Substitutions in a helical minibinder against a bacterial clan AA aspartic protease

The target is a bacterial aspartic protease of clan AA, or possibly one domain of it. The site is a surface of strands and loops with a short helical stretch alongside, mixing hydrophobic and charged side chains.

Target sequence: MGHIFANIELSNPRKPELRPLAVTALADTGALMLCLPEDIALQLDLQTESLREVTVADGRSMTVPYVGPVKASFENRMCFVGTLLMGDEVLLGAVPMQDMDLQLSPGHQRVTVNPNSPNIPHARVKKNINQHSE

Starting binder sequence: DDDDKERELWREFRESFRKYVERFFELADKYLEAREKGGSVSKILEEFEFRFYDISFLFDFLESLADKFDPEEVEIFEREFTQANDIFVLINQ

Folding the sequences together gives this model.
């Protein structure tokens, strides 16, 4: 499968006076989170919240900053997510894609919005957990 | 004009926070199902951890701006965060 890119907008919701940043992100559902190069995080004035251990593609573990929140937007969708500071390009992982209801269209080599997602009843999940039947 | 941008940011924040809570409960359901069947839960727990960090970010952001929300709305967010925290603690026992 070839590389699929999306033009997204990033901003720091804690600093709304800063201009949003338009970037081209690599859509990579093999990655879980949004990943940003350090220079992008600096432009957004993001602060490190914590350090997280991640496993990279070659199987090594490494410790990277986890920063945020970042507001990410694609077309008429947006999400607020934390991000990992790593790599040389913006990676749009599975979490931000799910939160924005985005999907990969390999045949058209682009990211598209999935028009509908149902809400899941809050009370049903809480009941399952509290019962502890197993 | 600046008031309009702030109001839109709060609307987007509320929408995003509710989606995160919904996703949290979906993951809790998947975790319980996988545990009951004796299946692997490691990928589910990894996503749970990052999702909990995200929801904690959003709640901290809300608290920093709590005076800009209706007190009743803040109480709803606090209750939802408490539910998410309880699930996270339960899952990690």
């Amino acid at each position: 499968m070839g590389h699929i890119f999306a033009n997204i907008e990033l901003s720091n919701p804690r600093k709304p006076e800063l201009r949003p940043l338009a970037v081209t992100a690599l859509a990579d559902t093999g990655a879980l989170m949004l990943c940003l190069p350090e220079d992008i995080a600096l432009q957004l004035d993001l602060q490190t919240e914590s350090l997280r251990e991640v496993t990279v593609a070659d199987g090594r573990s490494m410790t990277v900053p986890y920063v945020g929140p970042v507001k990410a937007s694609f077309e008429n969708r947006m999400c607020f997510v934390g991000t990992l500071l790593m790599g040389d390009e913006v990676l749009l992982g599975a979490v931000p894609m799910q939160d924005m209801d985005l999907q990969l269209s390999p045949g058209h080599q682009r990211v598209t919005v999935n028009p509908n997602s149902p809400n899941i009843p809050h009370a049903r999940v809480k009941k399952n957990i509290n019962q502890h039947s197993e | 004009d600046d008031d309009d941008k702030e109001r839109e940011l709060w609307r987007e924040f509320r929408e995003s926070f509710r989606k995160y809570v919904e996703r949290f409960f979906e993951l809790a359901d998947k975790y319980l199902e996988a545990r009951e069947k004796g299946g692997s839960v490691s990928k589910i727990l990894e996503e749970f951890e990052f999702r909990f960090y995200d929801i904690s970010f959003l709640f901290d952001f809300l608290e920093s701006l709590a005076d800009k929300f209706d007190p009743e709305e803040v109480e709803i967010f606090e209750r939802e965060f408490t539910q998410a925290n309880d699930i996270f603690v339960l899952i990690n026992q």

All structures and binding effects here are computed estimates that only experiment could confirm.

The binder meets the site with its first two helices. Helix 1 lies against the target's Lys71, Met78 and Phe80, while helix 2 runs from the target's Leu32 past Tyr66 to Pro13 and Arg14. Both approach the target's helical stretch, which carries Val95, Gln98 and Asp99. Every substitution below is in the binder, and each variant is compared with the parent, meaning the best design up to that point.

1. In the model, p.Arg23Leu/p.Phe50Ser appears to compromise binding severely. No reliable complex is predicted, so only the old contacts can be read. Arg23 on helix 1 merely grazes the target's Gln98, whereas Phe50 on helix 2 sits against the target's Leu32, Met33, Tyr66 and Leu84. A small polar serine would leave that hydrophobic patch uncovered. That makes position 50 the likelier culprit, although the two substitutions are not separated.

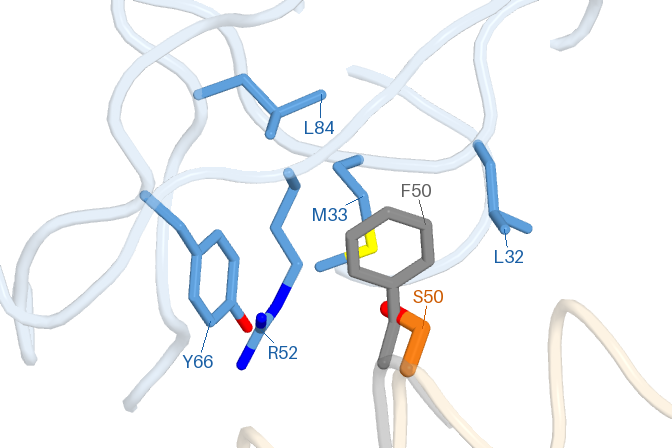
Close-up of p.Phe50Ser laid onto the parent's pose, with the old side chain in gray, the new one in orange and the target's Leu32, Met33, Tyr66 and Leu84 in blue. Only one of the repeated predictions is pictured each time, with dashes for its possible hydrogen bonds; some don't hold up in repeat predictions, and the text doesn't count them.

2. With p.Arg51Phe/p.Phe57Asp, predicted binding suffers badly, and again the binder finds no convincing placement. In the parent, Arg51 rests on the target's Val95, hydrogen bonds to Gln98 and forms a salt bridge with Asp99. Phenylalanine can supply neither polar interaction. Phe57 covers the target's Tyr66 to Pro69 stretch, Gly82 and Glu49, so aspartate would put a charge on a mostly nonpolar surface beside another acid. Either helix 2 change could be responsible.

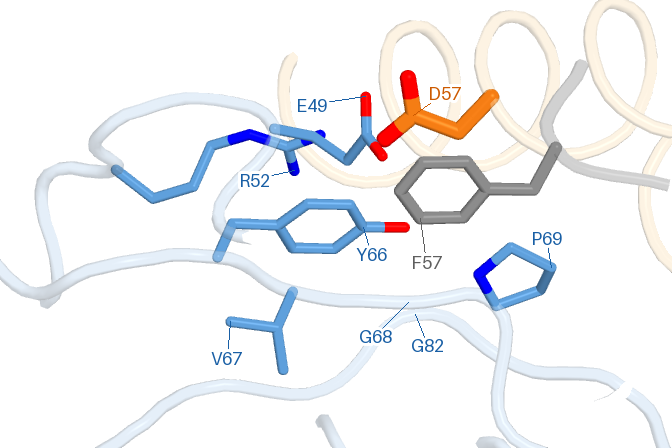
Position 57 with p.Phe57Asp, beside the target's Glu49, Tyr66, Val67, Gly68, Pro69 and Gly82.

3. Per the model, binding after p.Glu12Ala/p.Ser16Gly moves downward. Glu12 pairs with the target's Lys71 and lies across Met78 and Phe80, while Ser16 touches Phe80 and hydrogen bonds to its backbone. Ala12 only brushes Met78 and Phe80, Gly16 holds no lasting contact, and the binder shifts. Helix 1 probably loses grip on these strands, and glycine may also loosen the helix itself.

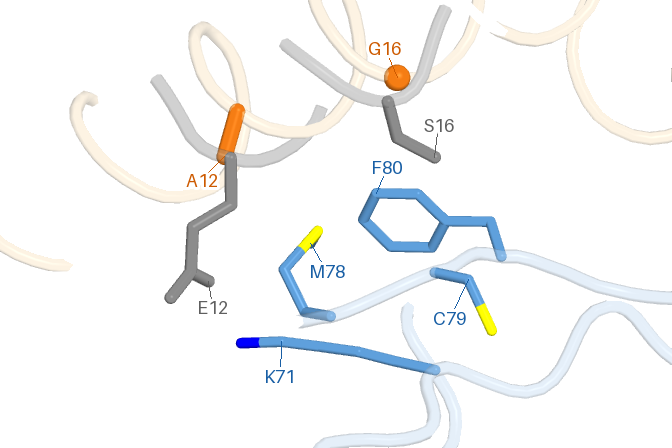
The p.Glu12Ala/p.Ser16Gly pair with the target's Lys71, Met78, Cys79 and Phe80.

4. The binder with p.Glu26Ile/p.Tyr53Gln is expected to bind about as avidly as the parent. Position 26 on helix 1 stays off the target either way. On helix 2, Gln53 preserves the hydrogen bond and packing that Tyr53 has with the target's Arg52, and also touches Tyr66. A polar side chain seems able to do this job without a ring. New contacts from the binder's Lys19 and Arg23 around the target's Asp99 bring no net gain.

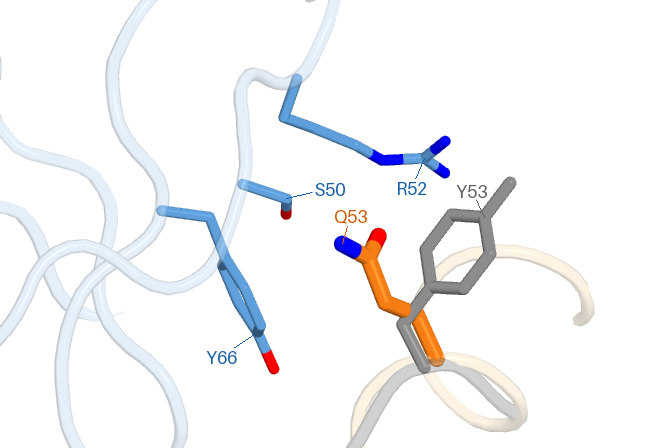
The p.Tyr53Gln substitution near the target's Ser50, Arg52 and Tyr66, with the old binder laid onto the new pose.

5. For p.Leu32Glu/p.Arg51Glu, computed binding goes down. The binder's Leu32, on helix 1, has no steady contact before or after. Glu51 gives up arginine's bonds to the target's Gln98 and Asp99 and only skims Val95, and the binder moves. Placing an acid where a base used to meet Asp99 is the natural explanation, though an effect of Glu32 on the binder's fold cannot be excluded.

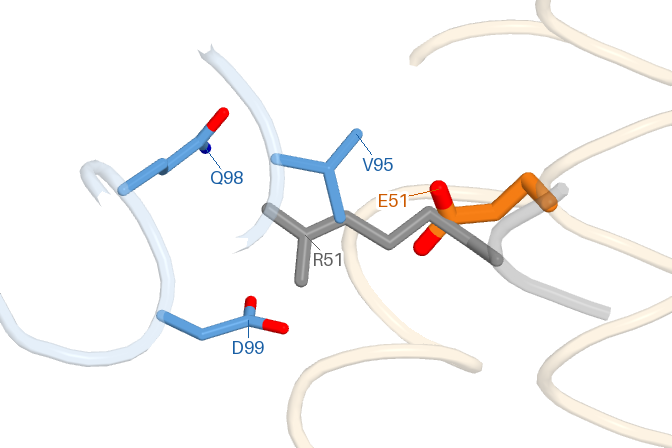
Position 51 with p.Arg51Glu, near the target's Val95, Gln98 and Asp99.

6. In the prediction, p.Phe25Leu/p.Arg51Trp appears to weaken binding. Position 25 on helix 1 is outside the interface. Trp51 leans on the target's Asp99, but the salt bridge and the hydrogen bond to Gln98 are gone, and the binder's Phe50 loses touch with the target's Leu84. Bulk seems a poor substitute for arginine's charge and hydrogen bonding. Each replacement of Arg51 comes with a second substitution, so the case is consistent but indirect.

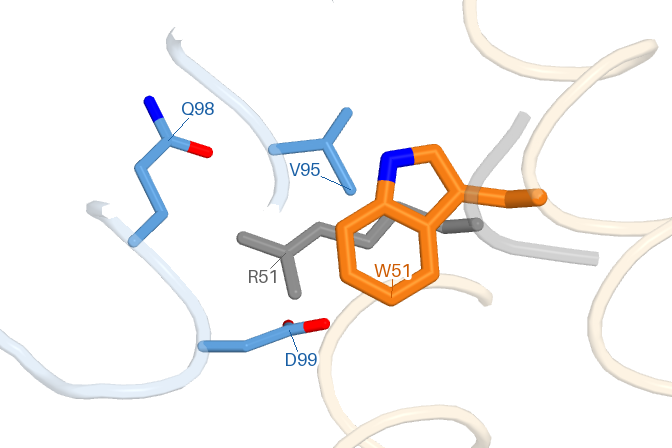
The p.Arg51Trp substitution alongside the target's Val95, Gln98 and Asp99.

7. As for p.Glu12Arg/p.Phe13His, modelled binding suffers heavily, with no trustworthy complex to inspect. Arginine at 12 would face the target's Lys71 with a like charge where glutamate offers a salt bridge. Phe13 only just reaches the target's Phe80, but a more polar histidine could disturb how helix 1 packs. The charge reversal is plausible as a cause, without being isolated.

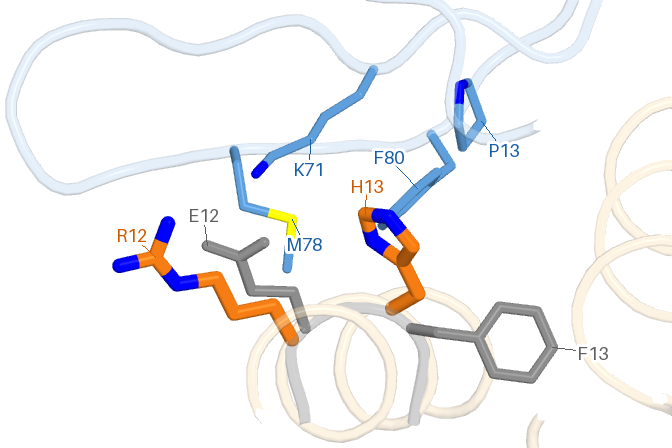
The p.Glu12Arg/p.Phe13His variant laid onto the parent's pose, with the target's Pro13, Lys71, Met78 and Phe80.

8. Per the model, p.Tyr53Asp moves binding neither up nor down. Tyrosine's hydrogen bond and packing against the target's Arg52 give way to a salt bridge with the same residue. This looks like an even trade, perhaps because an exposed ion pair competes with water. Tyrosine, glutamine and aspartate all find a way to engage Arg52.

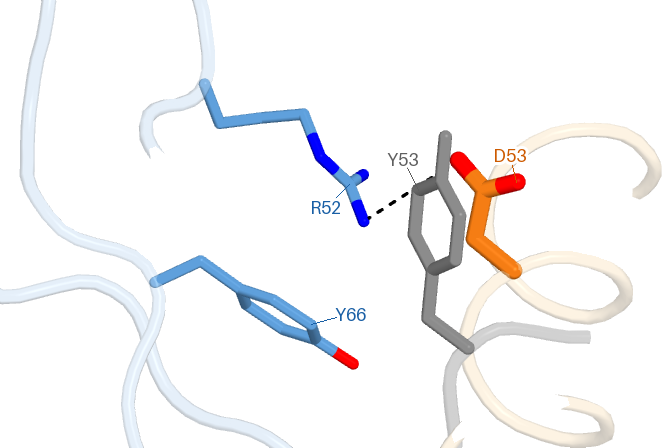
Position 53 with p.Tyr53Asp, next to the target's Arg52 and Tyr66.

9. The binder carrying p.Tyr20Phe should, by the prediction, bind about as well as the parent. This helix 1 residue lies against the target's Asp99 with or without its hydroxyl, so that group seems to contribute little here. The binder's Lys19 picks up a salt bridge to the target's Asp101, to no evident benefit.

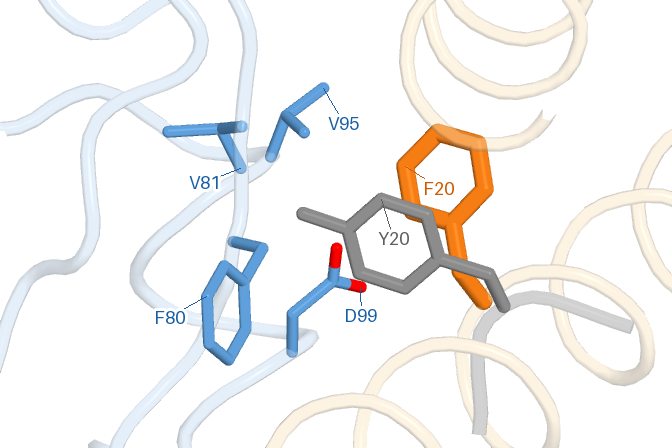
The p.Tyr20Phe substitution with the target's Phe80, Val81, Val95 and Asp99.

10. With p.Leu90Gly, predicted binding stays put. The position is on helix 3, and neither side chain has a steady hold on the target. The pose adjusts, and the binder's Lys19 now touches the target's Asp99 and hydrogen bonds to its backbone. Glycine is usually unfavorable in a helix, so this result should not be read as evidence that the fold is equally stable.

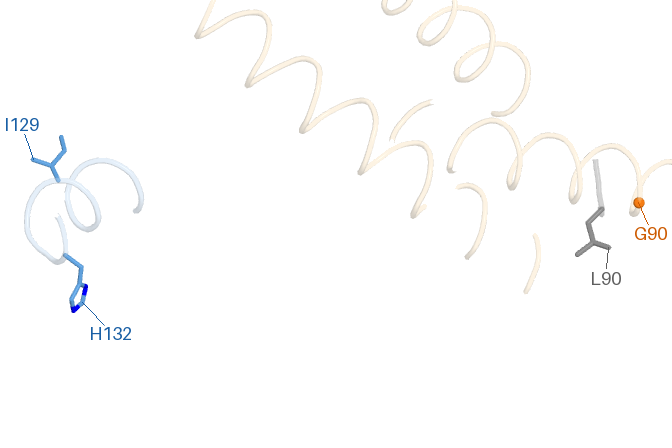
Position 90 with p.Leu90Gly, shown with the target's Ile129 and His132.

11. In the model, p.Glu46Val appears to be neutral. Glu46 on helix 2 lies against the target's Leu32, which the shorter valine scarcely reaches, so a more hydrophobic residue adds no packing. Elsewhere, the binder's Ser16 loses its hydrogen bond to the target's Phe80 backbone and Lys19 gains one to that of Asp99. Position 46 looks like a tolerant edge of the interface.

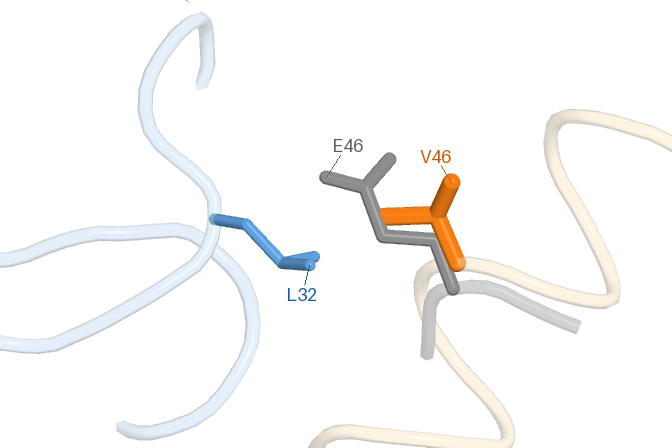
The p.Glu46Val substitution beside the target's Leu32.

12. On p.Glu15Ser, predicted binding improves greatly, and this variant becomes the parent. Glu15 on helix 1 only grazes the target's Met78, and Ser15 has no steady contact at all. The binder resettles, gaining the Lys19 hydrogen bond to the target's Asp99 backbone and losing the Ser16 bond to Phe80. The same swap occurs in variant 11 without benefit, so these contacts do not explain the gain. Removing a long acidic side chain may let helix 1 seat differently, but that is conjecture.

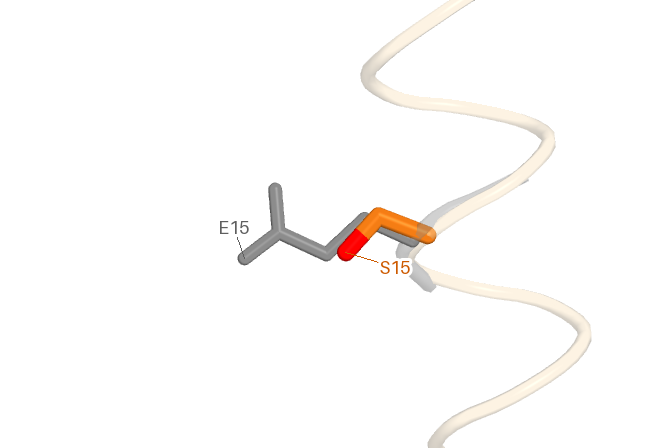
Position 15 with p.Glu15Ser, the old binder laid onto the new pose, with no target residue near enough to draw.

13. Per the model, binding after p.Arg23Ala/p.Phe61Val moves sharply downward from the new parent. In that parent, Arg23 rests on the target's Gln98, hydrogen bonds to its backbone and pairs with Asp99. Alanine loses all of this. On helix 2, Phe61 covers the target's Pro13 and Arg14, while valine reaches only Arg14. Both substitutions strip away contact, and their shares of the damage cannot be told apart.

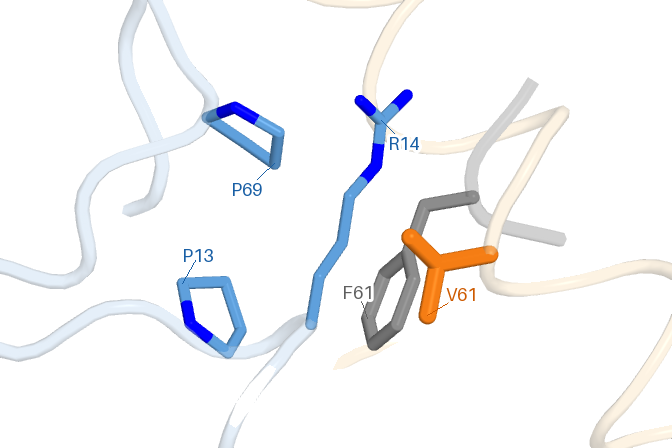
The p.Phe61Val substitution with the target's Pro13, Arg14 and Pro69.

14. The binder with p.Ser16Ala is predicted to bind as avidly as the parent. Ser16 has already lost its hydrogen bond in this background, and alanine sits against the target's Phe80 just as serine does. A small side chain seems sufficient, with or without a hydroxyl. That fits variant 3, where glycine has nothing to offer Phe80, although Glu12 is also replaced there.

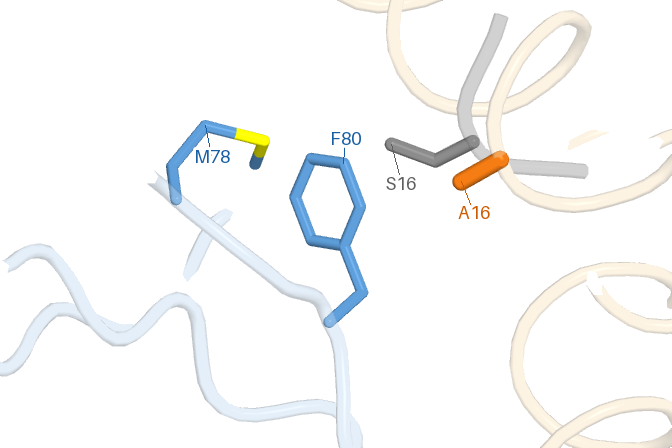
Position 16 with p.Ser16Ala, near the target's Met78 and Phe80.

15. For p.Asp54Asn, computed binding goes down. Asp54, in the middle of helix 2's binding face, touches the target's Val81 and hydrogen bonds to Tyr66 and the Gly82 backbone. Asparagine keeps Val81 and Gly82 but trades the Tyr66 bond for one to the Phe80 backbone. This single substitution barely changes size, which suggests that the charged carboxylate matters, probably as the better acceptor for the tyrosine hydroxyl.

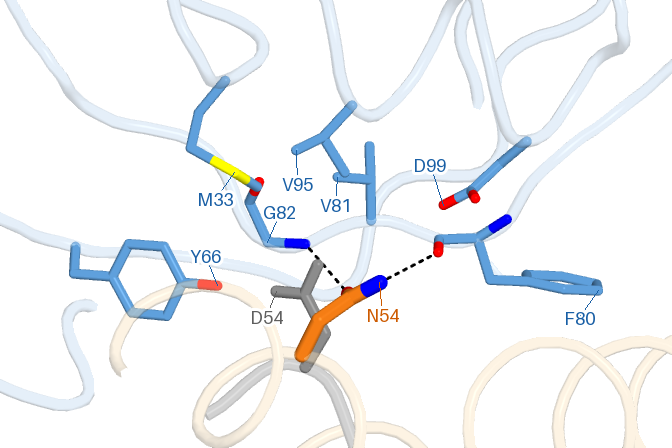
The p.Asp54Asn substitution among the target's Tyr66, Phe80, Val81 and Gly82.

16. In the prediction, p.Asp2Phe/p.Tyr20Leu appears to boost binding, and both are carried forward with Ser15. Position 2, in the N-terminal loop, makes no steady contact either way. Tyr20 in the parent touches the target's Phe80 and Asp99 and hydrogen bonds to the Phe80 backbone, whereas Leu20 only brushes them. The binder shifts, bringing its Leu58 onto the target's Pro69 and breaking the Arg23 salt bridge to Asp99. A smaller residue at 20 may allow a better overall fit, but neither substitution can be credited alone.

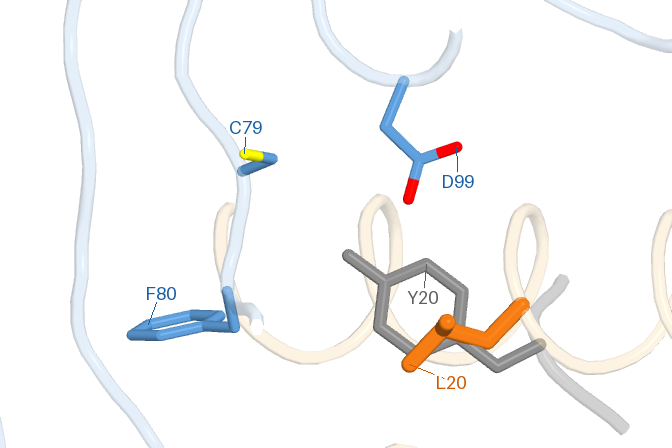
Position 20 with p.Tyr20Leu, beside the target's Cys79, Phe80 and Asp99.

17. With p.Glu12Pro/p.Asp60Asn, modelled binding suffers greatly. Pro12 retains contact with the target's Met78 but loses Phe80 and the Lys71 salt bridge, and proline is also likely to distort helix 1. Asp60 on helix 2 barely reaches the target's Arg14, and Asn60 has no lasting contact. The pose moves, pulling the binder's Leu58 off the target's Pro69. Position 12 is the stronger suspect, since every variant that replaces Glu12 fares worse.

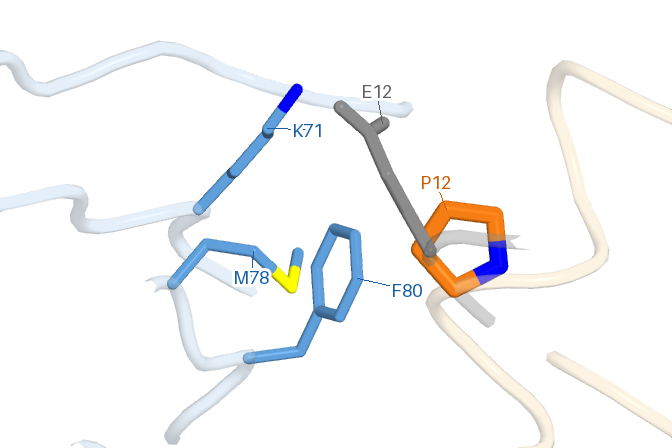
The p.Glu12Pro substitution with the target's Lys71, Met78 and Phe80.

18. Per the model, p.Arg18Gly/p.Phe57Leu leaves binding roughly level. Gly18 removes a helix 1 positive charge from the vicinity of the target's Arg124. Leu57 keeps contact with the target's Tyr66, Gly68 and Pro69 in a shifted pose, exchanging Val67 and Gly82 for Glu49. Set against the aspartate of variant 2, this suggests that position 57 needs hydrophobic bulk more than a ring, although relief of repulsion at 18 could be masking a loss.

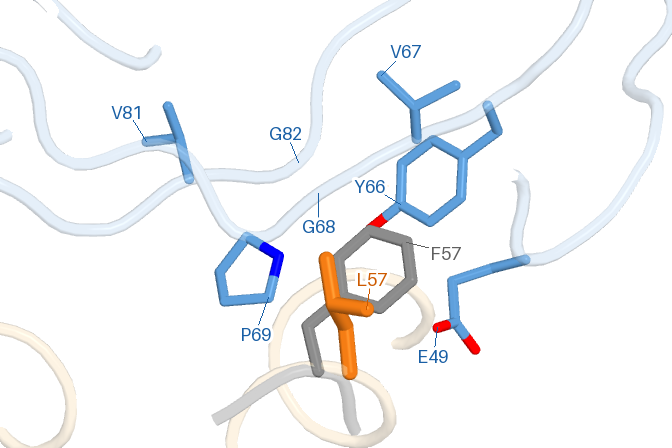
Position 57 with p.Phe57Leu, among the target's Glu49, Tyr66, Gly68 and Pro69.

19. The binder with p.Phe25Tyr is expected to bind about as well as the parent. The pose shifts, but neither ring has a steady contact with the target, so the added hydroxyl gains no partner there. This agrees with position 25 lying outside the interface in variant 6.

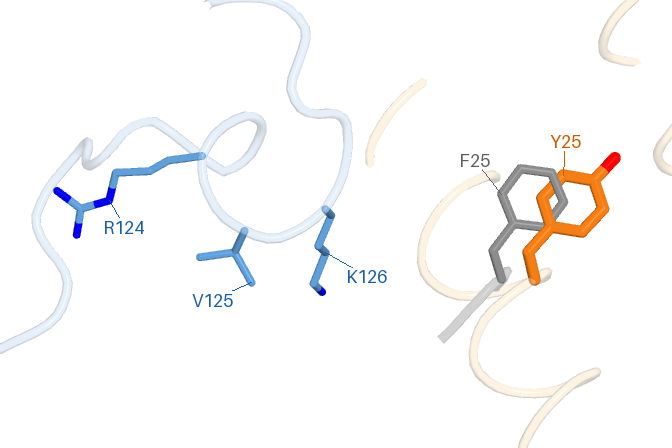
The p.Phe25Tyr substitution shown with the target's Arg124, Val125 and Lys126.

The best design overall is variant 16, which carries p.Asp2Phe/p.Glu15Ser/p.Tyr20Leu. It is predicted to bind far better than the starting binder, with a confidently modelled interface.

Final binder sequence: DFDDKERELWREFRSSFRKLVERFFELADKYLEAREKGGSVSKILEEFEFRFYDISFLFDFLESLADKFDPEEVEIFEREFTQANDIFVLINQ

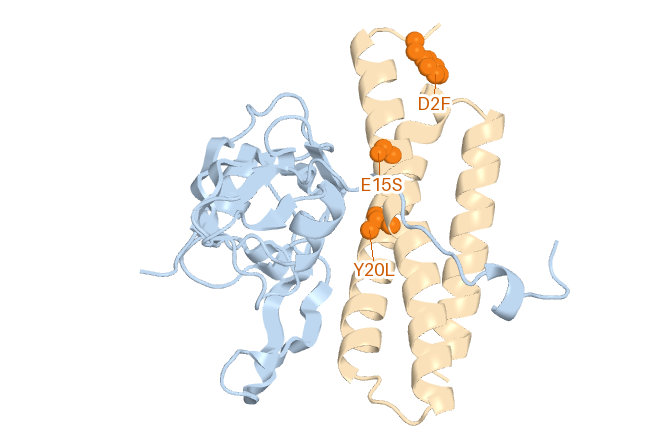
The final complex, with the target in pale blue, the binder in pale orange and the side chains that differ from the start as orange spheres.

The predictions favor a binder whose helix 2 covers the target's nonpolar patches: Phe50 on Leu32, Met33, Tyr66 and Leu84, phenylalanine or perhaps leucine at 57 over Tyr66 to Pro69, Leu58 on Pro69 and Phe80, and Phe61 on Pro13 and Arg14. Around these they favor matched polar groups, with the binder's Asp54 at the target's Tyr66 and Gly82, Arg51 at Gln98 and Asp99, and Glu12 at Lys71. Of these positions, only 54 is tested alone.

On helix 1, the predictions favor serine over glutamate at 15, a small residue at 16 against the target's Phe80, and leucine at 20 when it comes with Phe2. Arg23 is worth retaining near the target's Gln98. Binder positions 46 and 53 allow some latitude, with 53 accepting various polar partners for the target's Arg52. The changes to avoid, on this computed evidence, are shrinking the residues at 50 or 61, putting an acid at 57, neutralizing Asp54, removing or reversing the charges at 12 and 51, and placing proline in the binding face of helix 1.